Researcher: The target is an HTH arsR-type domain-containing protein from Tepidibacillus: MNEIEKQAEILKILGDKTRLTIFSLLKVRELCVCELTDLLDVSQPAISQHLRKLKLLNLVKERKVGQWVHYSIRKPNEDELLLKSIIDHLPDMTSMIMILDQGKSCNFSEAKK

The starting binder is a nanobody, numbered sequentially along its chain: QVQLQESGGGLVQPGGSLRLSCTASESISNFNVMGWYRQISGKERELVARIFLLFNKIDYSDSVKGRFTITRDNTKNTVYLQMNSLKRGDTAVYYCNAIKSNIRSSNEIWGQGTQVTVSS

Folding the sequences together gives this model.
């Protein structure tokens, strides 16, 4: 894949408002799907679809802890300059993440309640 | 510096209504979240209602669902809390809150609070 095609794919996938917001939240810390649904007016299947698209471009990685799947940004390689620049210019979502710390967490296994 | 100005508090009888307003010193389209918290005397500050402005997601605490409605007017840089069917337990100081995320900074902004008293 030539450089134009690589950059076009990154920009196309991250050019979605919802996906860019998810990506910006994941820059702060590792999150699971239920935490993302607590912050966005997007269904859990839609969140999972967005995360799949990010994973297919190797922009995020998964980590399984028991029955939970956690997502985080994959650290760019030294030559991935566009991706590094995008990550560096994402808005600071720290205060948004603090909302999750005041509320429910997928670590509580509260699905039955 | 962003400022939030609250208004609309006061004394009301049980079953009555009030509308709180929170006007920002800049466009509210610049914010991620705006909403209302309250502090009942002797208790910690608690969420009442908030709007996630980018996605128009609205959260209400269970104690106010069906009675309170949060709305916004972008042209007036204002968020409203319509409080209906007020109960004595709603007596509190109500605070406006906003979150703004910029490149390299994230700010949480609070208003000064407005007293709501539900008493006969």
């Amino acid at each position: 894949m030539n450089e134009i095609e690589k950059q076009a794919e990154i920009l196309k996938i991250l050019g979605d408002k919802t996906r860019l917001t998810i990506f910006s939240l994941l820059k702060v810390r590792e999150l699971c799907v239920c935490e993302l649904t607590d912050l966005l007016d997007v269904s859990q299947p839609a969140i999972s679809q967005h995360l799949r698209k990010l994973k297919l471009l190797n922009l995020v990685k998964e980590r399984k802890v028991g029955q939970w799947v956690h997502y985080s940004i994959r650290k760019p390689n030294e030559d991935e300059l566009l991706l590094k620049s995008i990550i560096d210019h994402l808005p600071d979502m720290t205060s948004m993440i603090m909302i999750l710390d005041q509320g429910k967490s997928c670590n509580f296994s509260e699905a039955k309640k | 510096q962003v400022q939030l100005q609250e208004s609309g508090g006061g004394l009301v009888q049980p079953g009555g209504s009030l509308r709180l307003s929170c006007t920002a010193s800049e466009s509210i389209s610049n914010f991620n979240v705006m909403g209302w918290y309250r502090q009942i005397s002797g208790k910690e500050r608690e969420l009442v209602a908030r709007i996630f402005l980018l996605f128009n997601k609205i959260d209400y605490s269970d104690s106010v669902k069906g009675r309170f409605t949060i709305t916004r007017d972008n042209t007036k840089n204002t968020v409203y809390l319509q409080m209906n069917s007020l109960k004595r337990g709603d007596t509190a100081v109500y605070y406006c809150n906003a979150i703004k995320s910029n490149i390299r900074s994230s700010n949480e902004i609070w208003g000064q609070g407005t007293q709501v008293t539900v008493s006969s």

Modeller: Every structure and outcome here is a computational prediction, not an assay result.

Researcher: What does the binder change I103P do to binding?

Modeller: Predicted binding is about the same, so the starting design remains the current lead. Isoleucine and proline at this CDR3 position both rest against target H89, suggesting that either nonpolar shape serves.

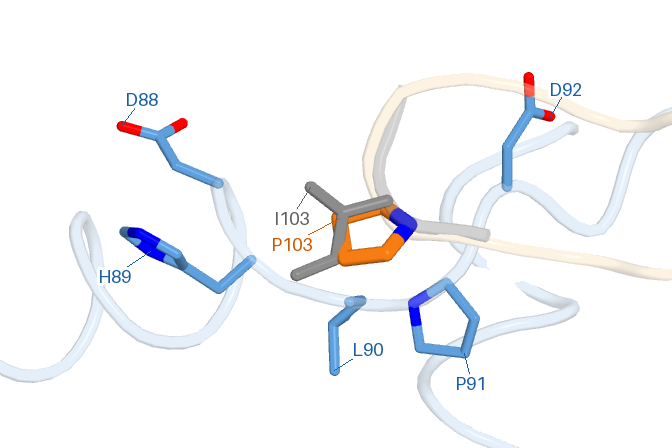
I103P near target H89 and D92, with the old side chain gray, the new one orange and target residues blue. Dashes in these pictures mark polar contacts in a single prediction; only those that persist from model to model count as bonds in the text.

Researcher: Could V33L, S101G and S106V weaken the interaction?

Modeller: Yes, they likely weaken it greatly, and the mutant has no reliable bound structure. In the current lead, V33 touches target M96, S101 hydrogen-bonds to the backbone of target D92, and S106 bonds to target S95. Glycine and valine lack serine's hydroxyl, a plausible cost, though the larger leucine may contribute.

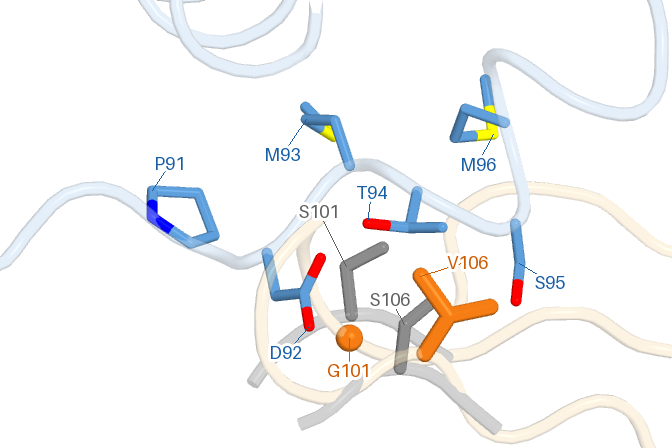
S106V and S101G, laid onto the earlier pose near target D92 and S95.

Researcher: Assess whether N32I, F52A, I103L and S105N together gain or lose affinity.

Modeller: They are expected to lose a great deal, leaving the binder's placement uncertain. F52 in CDR2 lies against target L39, M96 and I99, a hydrophobic patch that alanine could hardly cover. That may explain the loss, but the other three changes are not separated from it.

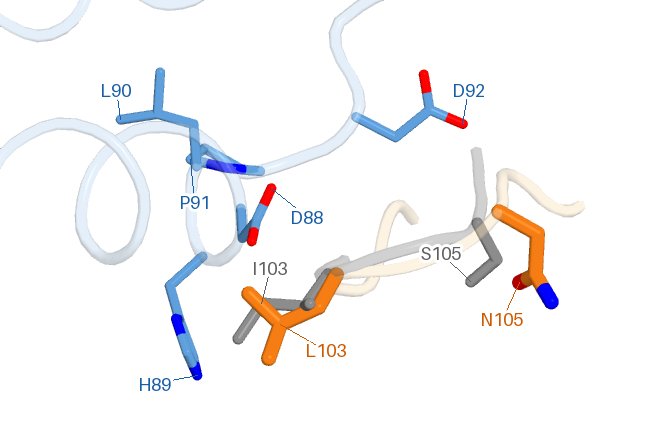
I103L and S105N near target H89, P91 and D92.

Researcher: I wonder whether S101D, N102T and S105G make a weaker binder.

Modeller: Yes, a weaker one in the prediction. Binder D101 touches target D92 and M93 but loses serine's hydrogen bond, and the two aspartates may repel. Binder T102 keeps the backbone bond to target D92, while G105 stays peripheral. Binder I99 also loses contact with target M96.

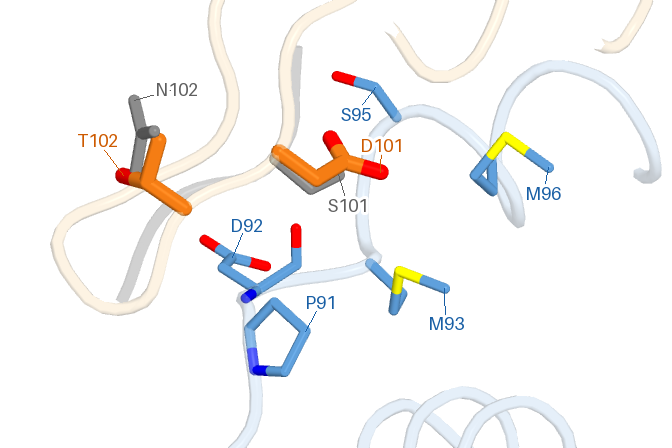
S101D and N102T near target D92 and M93.

Researcher: I'm deciding whether to order N102T alone. Is it better or worse than the current lead?

Modeller: Better; predicted binding improves, and this becomes the current lead. The backbone bond to target D92 persists, and binder K57 gains packing against target D38. Threonine's branched side chain may steady CDR3. The previous loss therefore seems to involve S101D, S105G or both.

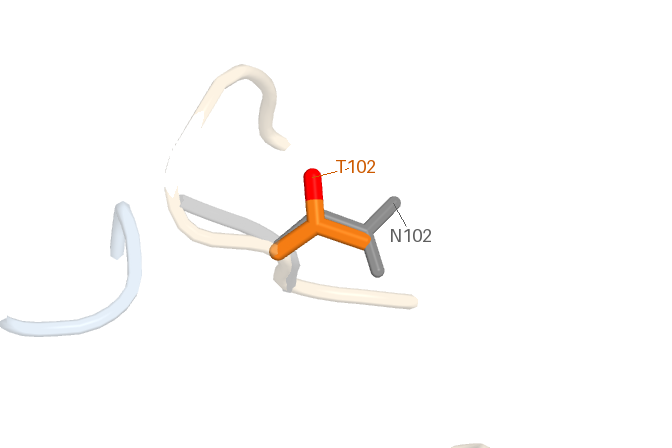
N102T, with no target residue close enough to be drawn.

Researcher: What consequence does T102R have?

Modeller: Modelled binding becomes weaker, so threonine stays. Arginine makes the same backbone bond to target D92, so the contacts don't explain the drop.

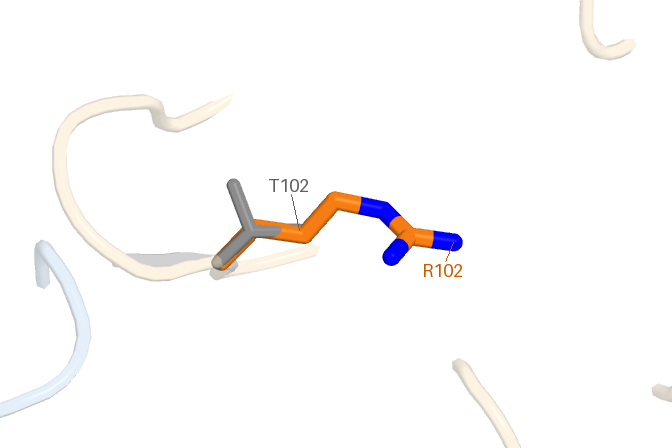
T102R, with no target residue near enough to show.

Researcher: Could N32M weaken the interaction?

Modeller: Unlikely; it is predicted to stay similar, and the change is not kept. In CDR1, asparagine touches target M96, while the longer methionine also reaches target M93, without evident benefit.

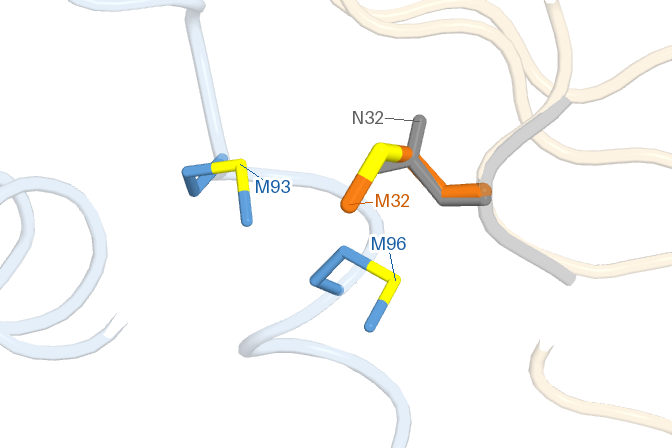
N32M beside target M93 and M96.

Researcher: Is a mutant with F31L, I58L, I103P and N107T likely to gain or lose affinity?

Modeller: It is expected to gain, and all four changes enter the current lead. Binder positions 31 and 58 make no lasting target contact before or after, 103 still meets target H89, and 107 still grazes target S95. These contacts neither explain the gain nor single out a change.

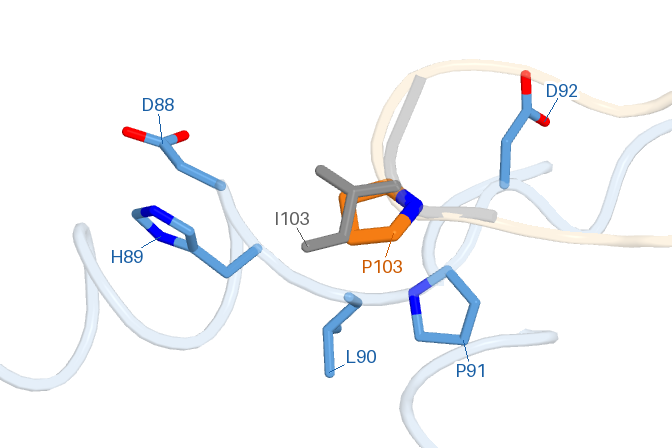
I103P beside target H89, L90 and P91.

Researcher: Can you tell me whether F52V, K57T, S101H and S106H make a weaker binder?

Modeller: Yes, far weaker by prediction, with no dependable docking. Valine offers the hydrophobic patch less surface than binder F52, and threonine probably cannot reach the backbone of target D38 as K57 does. The histidines may crowd target D92 and S95, where the small serines form hydrogen bonds. Any of these could matter.

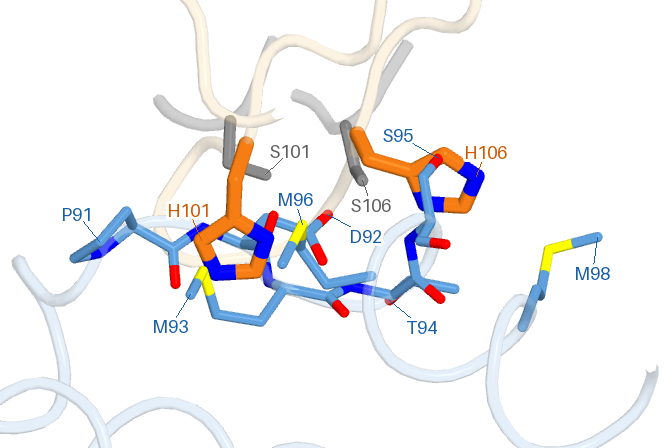
S106H and S101H, laid onto the earlier pose near target D92, T94 and S95.

Researcher: If I order L54I, N56I, S101R and T102V together, is binding better or worse?

Modeller: Much worse; computed binding drops, and no clear complex emerges. In the current lead, L54 rests on target K17, N56 grazes target D41, and S101 and T102 bond to target D92. Arginine may be too bulky for serine's place, though its effect is not isolated.

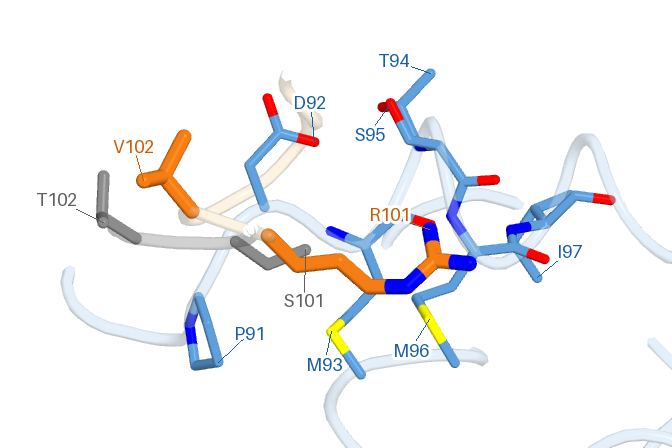
S101R and T102V, overlaid on the earlier pose near target D92 and M93.

Researcher: How do N32M, S101N, S105R and E108V affect binding?

Modeller: Predicted binding becomes weaker. Binder M32 and N101 both reach target M93, N101 keeps the bond to target D92, and R105 and V108 remain marginal. However, binder I99 loses target M96, and binder S106 bonds differently to target D92, so CDR3 may sit less well.

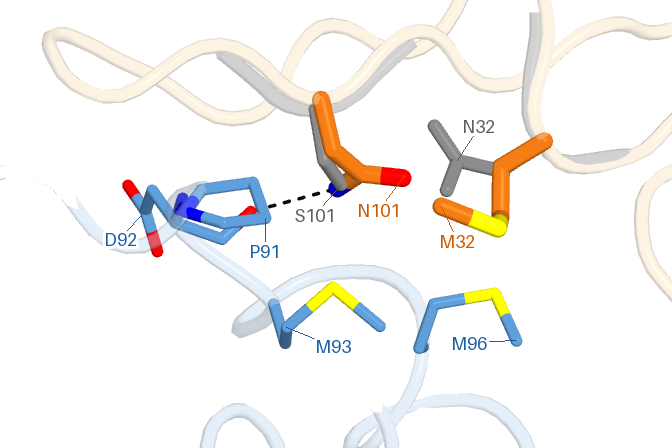
S101N and N32M near target D92, M93 and M96.

Researcher: Could N56I, T102L and P103D weaken the interaction?

Modeller: Yes, a severe weakening is predicted, with no trustworthy bound arrangement. Aspartate puts a charge where binder P103 meets target H89, near the acidic target D92, and leucine replaces the favorable T102. Either could unsettle CDR3, and N56I may also contribute.

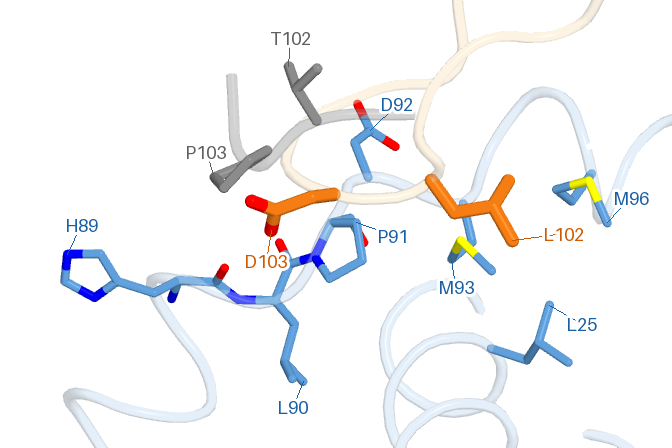
T102L and P103D, laid onto the earlier pose near target H89 and D92.

Researcher: Assess R50H, I99T and S105N: is affinity gained or lost?

Modeller: A large loss is expected. Binder I99 touches target S95, M96 and I99, whereas threonine retains only the S95 contact. Binder positions 50 and 105 are marginal before and after, so lost hydrophobic packing is the likeliest cause, though unproven.

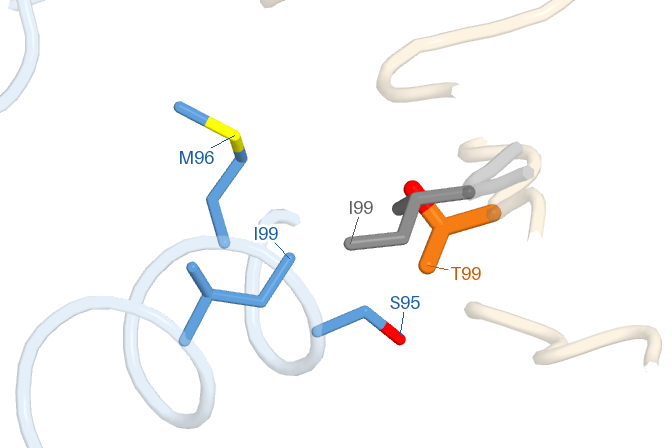
Binder I99T beside target S95, M96 and I99.

Researcher: I wonder if S105E makes this a weaker binder.

Modeller: Not weaker, just about equivalent in the prediction, so the current lead stands. Like serine, glutamate only brushes target D92, which may be why its charge is tolerated.

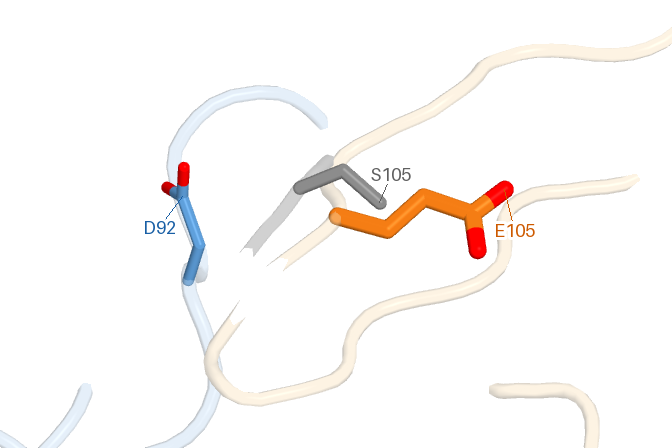
S105E near target D92.

Researcher: I'm considering F52L, L54K, F55I and E108P. Is that better or worse than the current lead?

Modeller: Far worse in predicted binding, with the pose unresolved. CDR2 loses both aromatic rings: F52 from the hydrophobic patch, and F55 from target K17, T18, T21 and L40. The new lysine may also repel target K17, and proline could distort CDR3. Their shares cannot be separated.

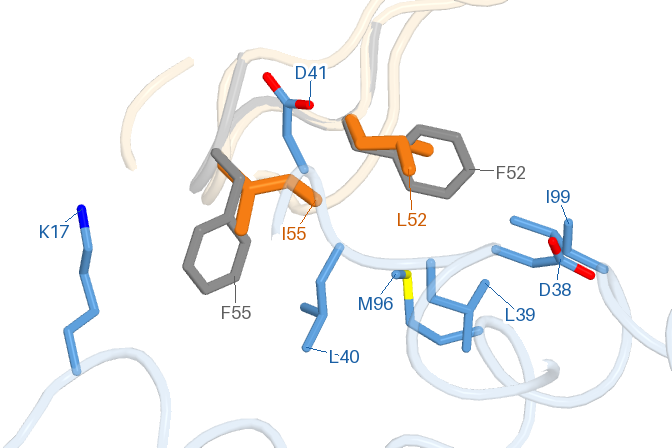
F55I and F52L, overlaid on the earlier pose near target K17, L39, L40 and M96.

Researcher: What follows from S101N, S105R and E108V without N32M?

Modeller: Modelled binding is again weaker than the current lead's. Binder N101 touches target D92 and M93 but lacks serine's hydrogen bond, and binder N32 loses target M96. With R105 and V108 still at the fringe, S101N is the natural suspect, though it is not isolated.

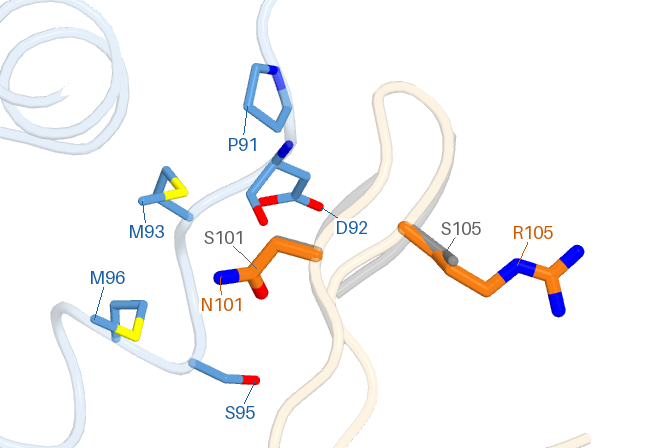
S101N and S105R near target D92, M93 and S95.

Researcher: Could N32M, N56G and E108V weaken the interaction?

Modeller: Unlikely; they are predicted to strengthen it, and this mutant becomes the current lead. Binder M32 adds target M93 to its M96 contact, G56 gives up a faint contact with target D41, and V108 still skims target S95. Glycine might ease the CDR2 turn. Since N32M alone makes little difference in an earlier lead, the credit belongs to the combination.

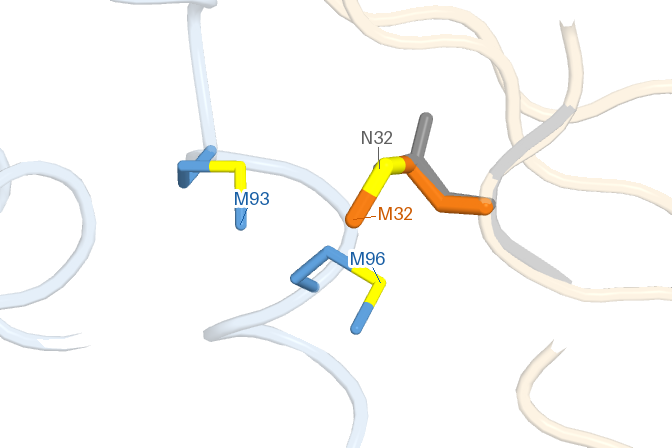
N32M next to target M93 and M96.

Researcher: Which design is best overall?

Modeller: This one, carrying F31L, N32M, N56G, I58L, N102T, I103P, N107T and E108V. It has a confidently modelled interface and far better predicted binding than the start: QVQLQESGGGLVQPGGSLRLSCTASESISNLMVMGWYRQISGKERELVARIFLLFGKLDYSDSVKGRFTITRDNTKNTVYLQMNSLKRGDTAVYYCNAIKSTPRSSTVIWGQGTQVTVSS

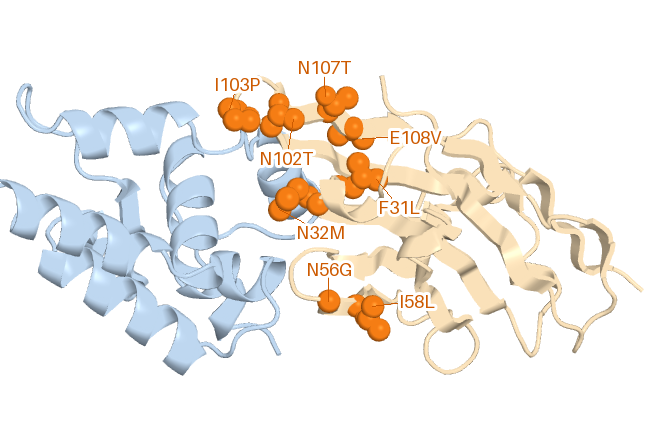
The final complex, with the target pale blue, the binder pale orange and side chains that differ from the start as orange spheres.

Researcher: What does this target want from a binder?

Modeller: The predictions favor hydrophobic cover around target M96 and I99, supplied by binder M32, V33, F52 and I99. They also favor keeping binder L54 and aromatic F55 against target K17, and the long binder K57 reaching the backbone of target D38.

Along target D92 to S95, they favor small hydrogen-bonding serines at binder 101 and 106, and threonine over asparagine or arginine at 102. Binder 103 accepts proline or isoleucine, and 105 tolerates glutamate.

They argue against shrinking the binder's CDR2 aromatics, making its position 99 polar, or replacing S101 or S106, although those cautions all come from mutants with several changes at once.